# Shaping a nanobody against a glyoxalase-like protein

The target is a glyoxalase-like domain-containing protein from Rhodobacterales. The nanobody meets it at a site made mostly of loops.

Target sequence: MVLGIDHIAISAGRLQEGVEYVEAALGVPLEAGGRHLRFGTHNRLLNLGELYLEVIAIDPQAEAPFVPRWFDLDRFSGRPRPTNWICRAEAMGPALKAALPQTGPSVAVSRGDLNWLISVPETGILPLDNMAPALIDWLGNPAPAQKLPDRGCRLRQLKIAHPQAELLAAYLAAQLQDDRVLIEKADQPQLSVCLTTPTGEVVLE

Starting nanobody: QLQLVESGGGLVQAGGSMRLSCAASRNIGSYAMGWHRQAPGKQRELVAKIIDGTATYADSVKGRFTISRDNTKNTVYLQMNSLKVEDTAVYYCAAATMSSNKDYWGQGTQVTVSS

Residues are numbered sequentially along each chain, without an antibody scheme. All structures and binding effects here are computed predictions, and experiments might show otherwise.

Initially, binder H36, L46, K49, A94 and A96 surround target F66, while M98 in the binder's CDR3 loop lies against a largely nonpolar target patch including F39, V67 and V120. Each design is made from, and compared with, the best so far: the baseline.

## 1. S30Y/D52E/A95L

With S30Y/D52E/A95L, the nanobody is predicted to bind about as strongly as the baseline. Binder Y30 packs against target E122 and T123, where serine only grazed E122, while positions 52 and 95 keep their partners. The added contact brings no net benefit, so the baseline stays.

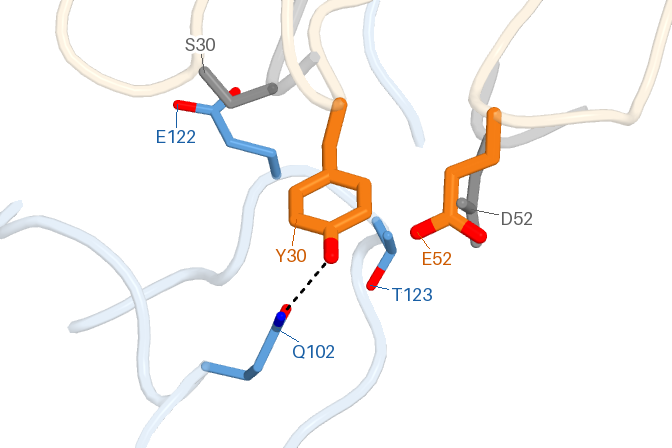
S30Y and D52E near target Q102, E122 and T123, with old side chains gray, new ones orange and target residues blue. Here and below, any dashes link polar atoms that lie close in one sampled model; a bond that most other predictions lack is treated as absent in the text.

## 2. S30N/K49F/M98L

Predicted binding after S30N/K49F/M98L is worse than the baseline's, and no reliable pose emerges. Phenylalanine cannot reproduce binder K49's hydrogen bonds to the backbone of target P65 and F66, though the other mutations may also matter.

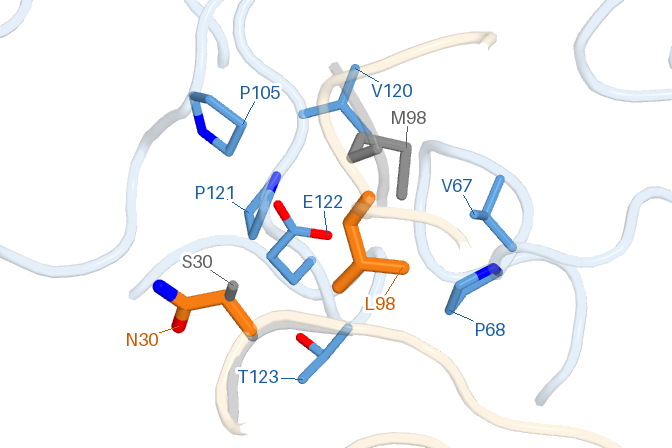
M98L and S30N overlaid on the baseline pose, with target V67, V120 and E122.

## 3. M33L/G34A/D52T

The M33L/G34A/D52T variant is predicted to be an impaired binder. Binder M33 and G34 previously skimmed target F66, and D52 rested on target T123. The new pose is uncertain, leaving the cause unresolved.

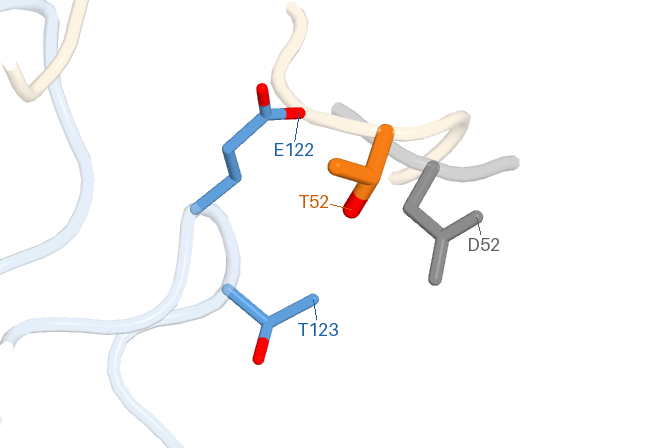
D52T beside target E122 and T123.

## 4. I51V/D52E/A95M

Per the model, I51V/D52E/A95M probably boosts affinity greatly. The smaller V51 keeps target P68 and adds T123, which binder E52 also contacts, as aspartate did. M95, like alanine, only brushes target F66. Elsewhere, binder Y31 gains target E122, and binder M98 trades target V107 for P121, suggesting a subtly adjusted fit. All three mutations enter the baseline.

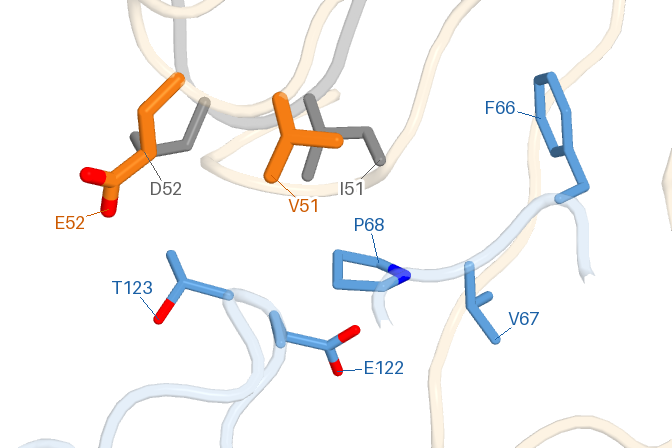
I51V and D52E with target P68, E122 and T123.

## 5. V51L

The predicted binding verdict for V51L is much worsened. Leucine retains target P68, but binder positions 51 and 52 both lose target T123. Valine's compact shape may let this stretch of CDR2 sit closer.

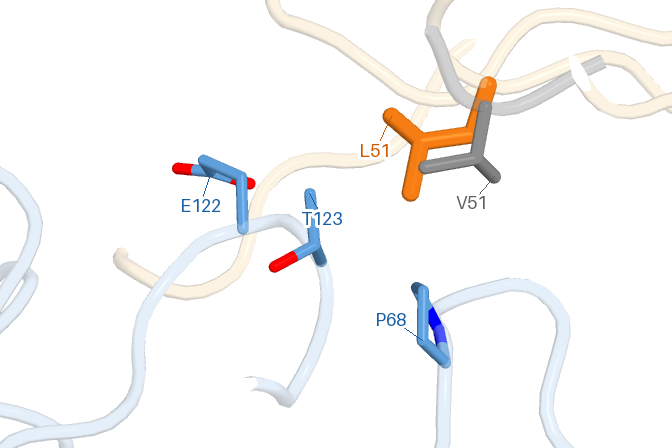
V51L near target P68, E122 and T123.

## 6. E52L/A96W/N101Q

With E52L/A96W/N101Q, the nanobody is expected to bind far more weakly than the baseline, and its placement is uncertain. Binder A96 lay directly against target F66, so crowding by tryptophan is one plausible cause.

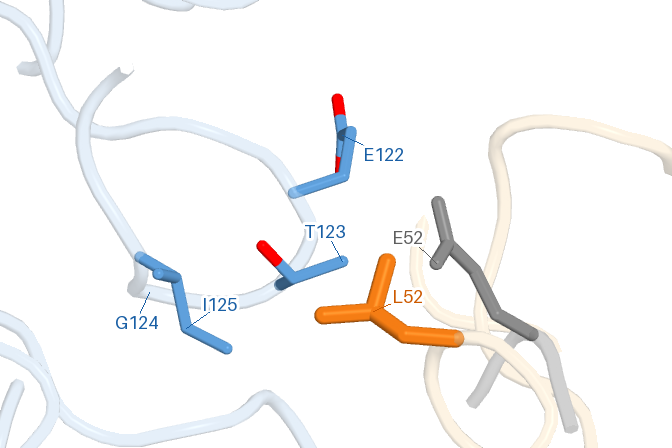
E52L overlaid on the baseline pose, near target E122, T123 and G124.

## 7. K49H/V51L/N101Q

Modelled binding after K49H/V51L/N101Q is far worse than the baseline's, with no dependable pose. V51L is already costly alone, and histidine may fall short of the target F66 backbone that lysine reached.

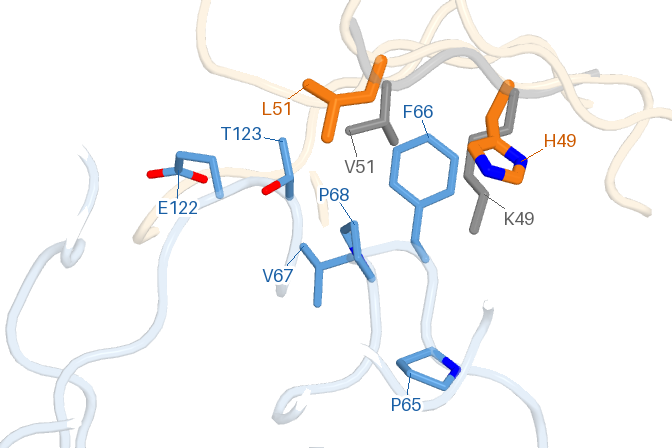
K49H and V51L overlaid on the baseline pose, with target F66, P68 and T123.

## 8. E52L/M95A/M98V

The E52L/M95A/M98V variant is predicted to be severely impaired. Valine probably cannot span the target patch that binder M98 covered, but with three mutations and an unresolved pose, that remains an inference.

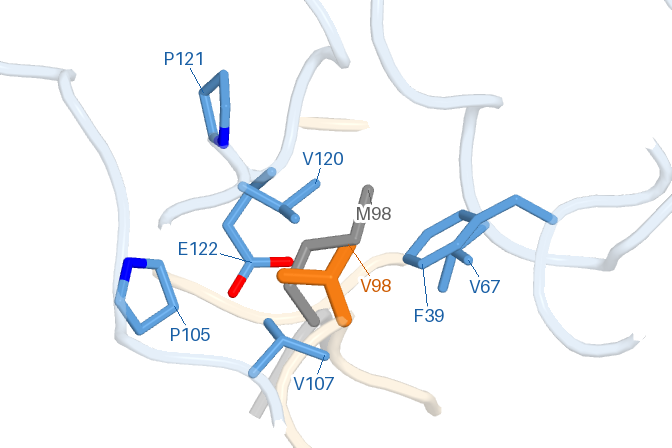
M98V among target F39, V67, V120 and E122.

## 9. V51Y

Per the model, V51Y probably lowers affinity sharply. The variant cannot be placed reliably. Valine fitted against target P68 and T123, where an aromatic ring is likely too bulky.

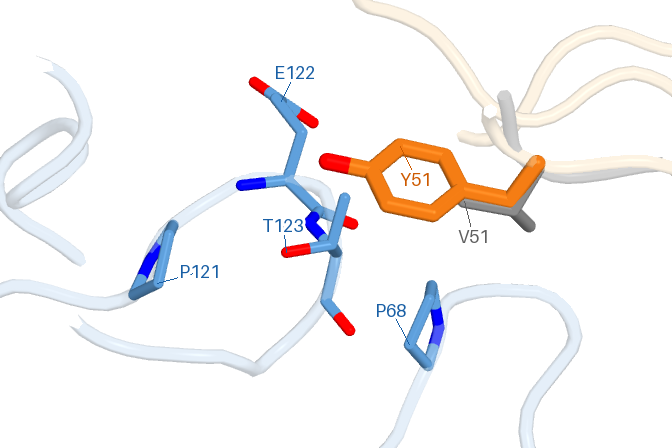
V51Y overlaid on the baseline pose, near target P68 and T123.

## 10. V51L/M98I/S100D

For V51L/M98I/S100D, the computed binding verdict is much worsened. Binder L51 again loses target T123. The branched I98 loses target P68, P105 and P121, and binder positions 98 and 100 both lose their backbone hydrogen bonds to target R38. Despite its complementary charge, D100 forms no lasting contact with that arginine.

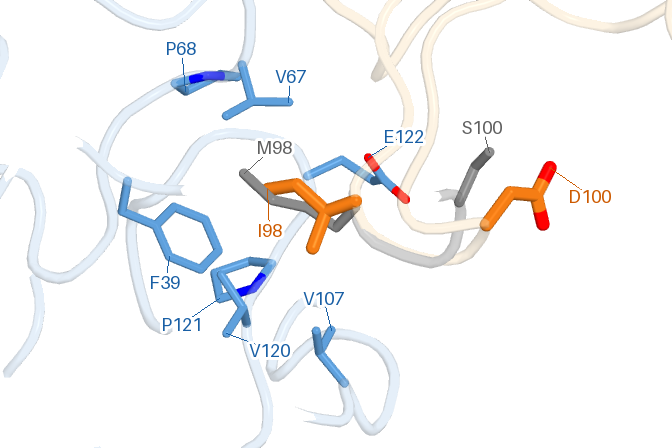
M98I and S100D with target F39, V67, V120 and E122.

## 11. Y31F/K49L/E52D

With Y31F/K49L/E52D, the nanobody is predicted to bind far more weakly than the baseline, without a trustworthy pose. Leucine cannot supply lysine's hydrogen bond to the target F66 backbone. The changes facing target E122 and T123 could also contribute.

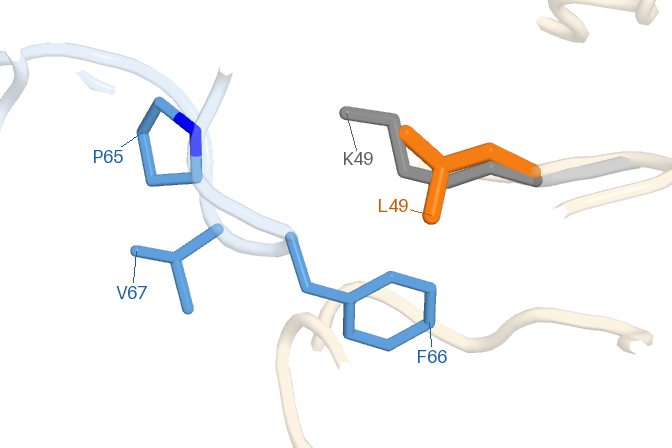
K49L overlaid on the baseline pose, beside target P65, F66 and V67.

## 12. M95A

Predicted binding after M95A is worse than the baseline's. Either side chain only grazes target F66, yet binder Y31, A32 and M98 lose contact with target E122, F66 and P121, respectively. This reversion isolates a contribution from M95, which may support the binding loops indirectly.

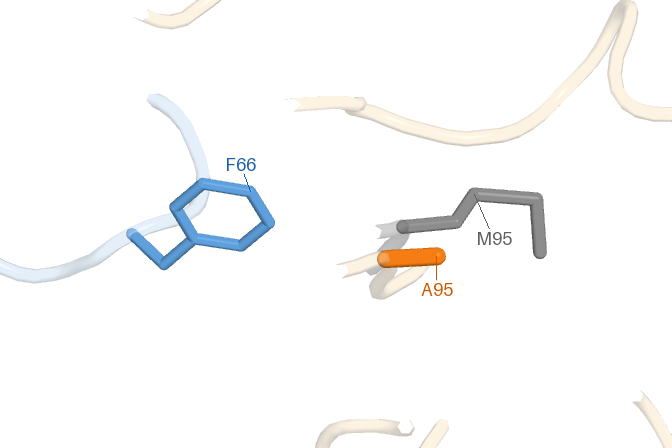
M95A near target F66.

## 13. M33V/A94L/A96I

The M33V/A94L/A96I variant is computed to be a much poorer binder. Both alanines sat against target F66, so larger side chains may fill the space its ring needs. The pose is too uncertain to confirm this.

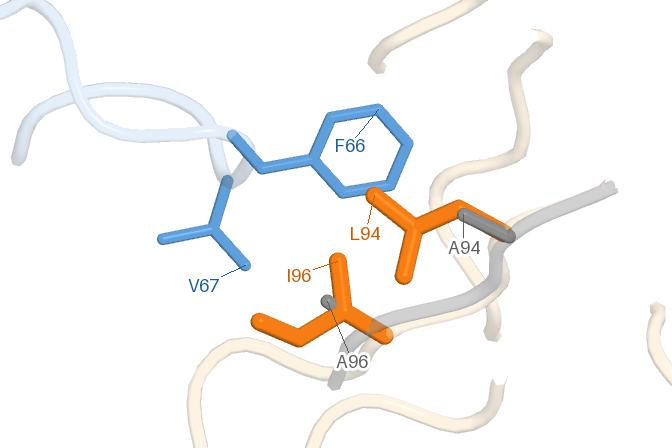
A96I and A94L overlaid on the baseline pose, with target F66 and V67.

## 14. A96W

Per the model, A96W probably lowers affinity greatly, and no convincing pose remains. Tryptophan alone thus suffices for a loss like that in design 6, supporting the idea that target F66 needs a small neighbour here.

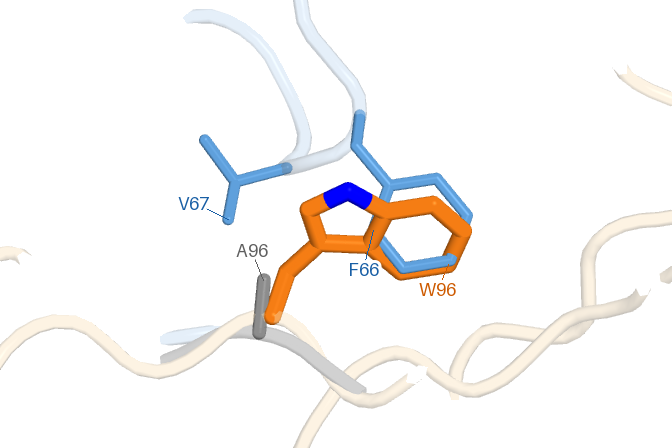
A96W overlaid on the baseline pose, beside target F66 and V67.

## 15. V51L/S99R/N101Q

The predicted binding verdict for V51L/S99R/N101Q is worsened. Binder L51 loses target T123, and binder M98 loses target R38 and P121. Binder R99 keeps serine's contact with target P105, while binder Q101 and T97 gain hydrogen bonds to the target's A108 backbone and E122, respectively. These may explain why the loss is milder than with V51L alone.

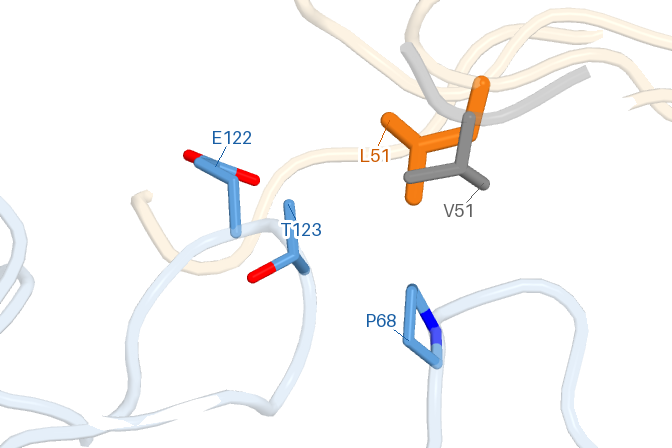
V51L with target P68, E122 and T123.

## 16. D103M

With D103M, the nanobody is predicted to bind more strongly than the baseline. Aspartate had no stable target contact, whereas methionine packs against target F66. A flexible, nonpolar side chain plausibly suits that ring better than a charged one. Binder M98 also regains target V107, although binder A94 loses target F66. D103M joins the baseline.

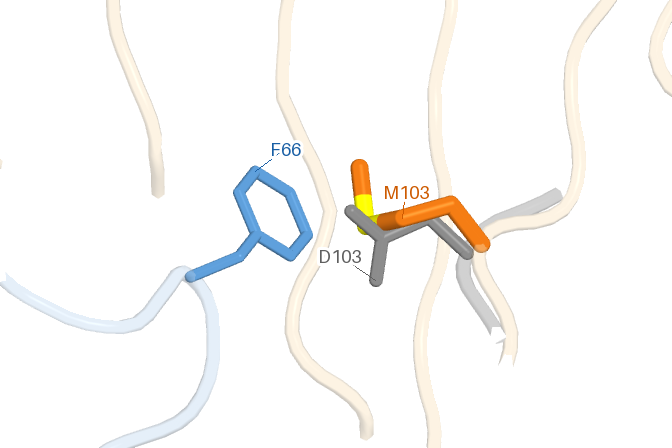
D103M beside target F66.

## 17. T97S

Modelled binding after T97S is far worse than the baseline's, with no settled pose. Threonine only lightly touched target V67 and E122, so contacts do not explain the loss. Its methyl group may help shape CDR3.

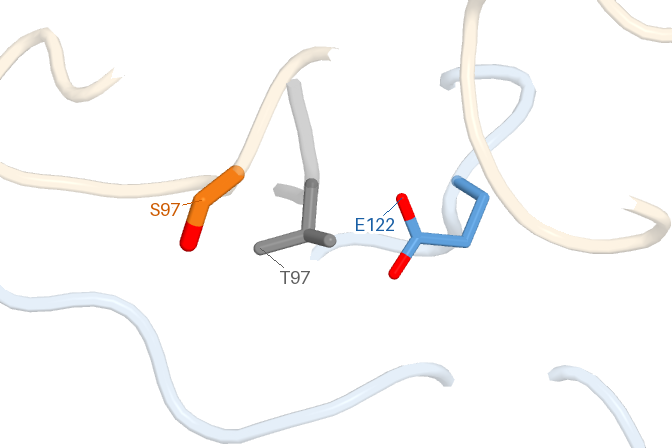
T97S overlaid on the baseline pose, near target E122.

## 18. G34R

The G34R variant is predicted to be greatly impaired and cannot be positioned with confidence. Glycine lay just within reach of target F66, where a long, charged side chain probably has no room.

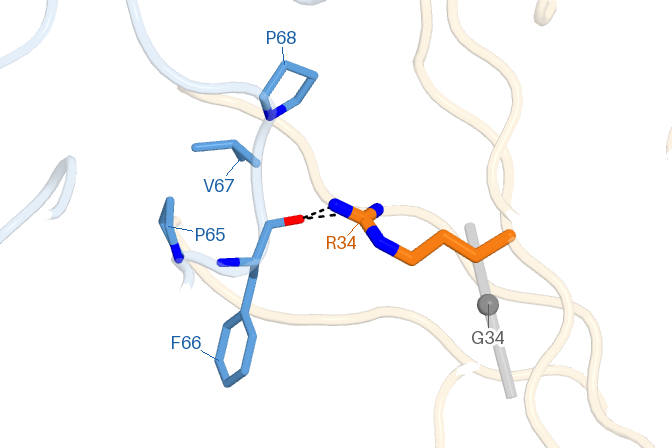
G34R with target P65, F66, V67 and P68.

## What this target wants

The best overall is design 16, carrying I51V/D52E/A95M/D103M. Its interface is confidently modelled, and it is predicted to bind far better than the starting nanobody.

Final sequence: QLQLVESGGGLVQAGGSMRLSCAASRNIGSYAMGWHRQAPGKQRELVAKIVEGTATYADSVKGRFTISRDNTKNTVYLQMNSLKVEDTAVYYCAMATMSSNKMYWGQGTQVTVSS

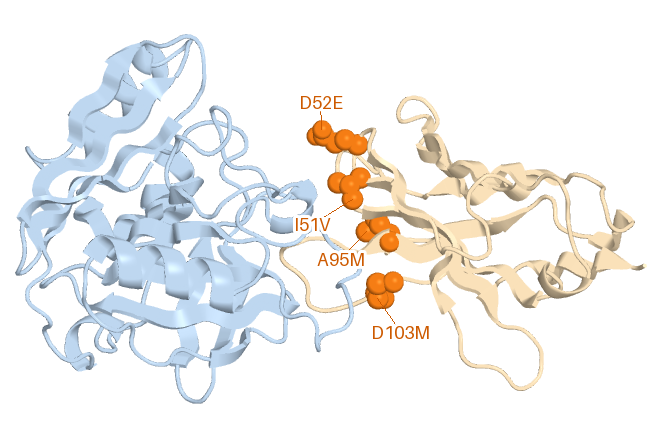
The final complex, with the target pale blue, the binder pale orange and the I51V/D52E/A95M/D103M side chains as orange spheres.

The predictions favor enclosing target F66 with binder A32, H36, L46, K49, A96 and a nonpolar M103, while keeping positions 34 and 96 small. They also favor a long, flexible M98 across the target patch around F39, V67 and V120, with binder backbone hydrogen bonds to target R38 and E122, and a lysine at 49 to reach the target backbone. K49 and M98 are only ever replaced alongside other residues, so their individual importance is less certain.

Against target P68 and T123, the preferred binder residue is a compact V51. Methionine at 95 and threonine at 97 are favored despite little direct contact. The changes to avoid in the binder are leucine or tyrosine at 51, bulk at 34 or 96, and trimming the side chains at 95 or 97.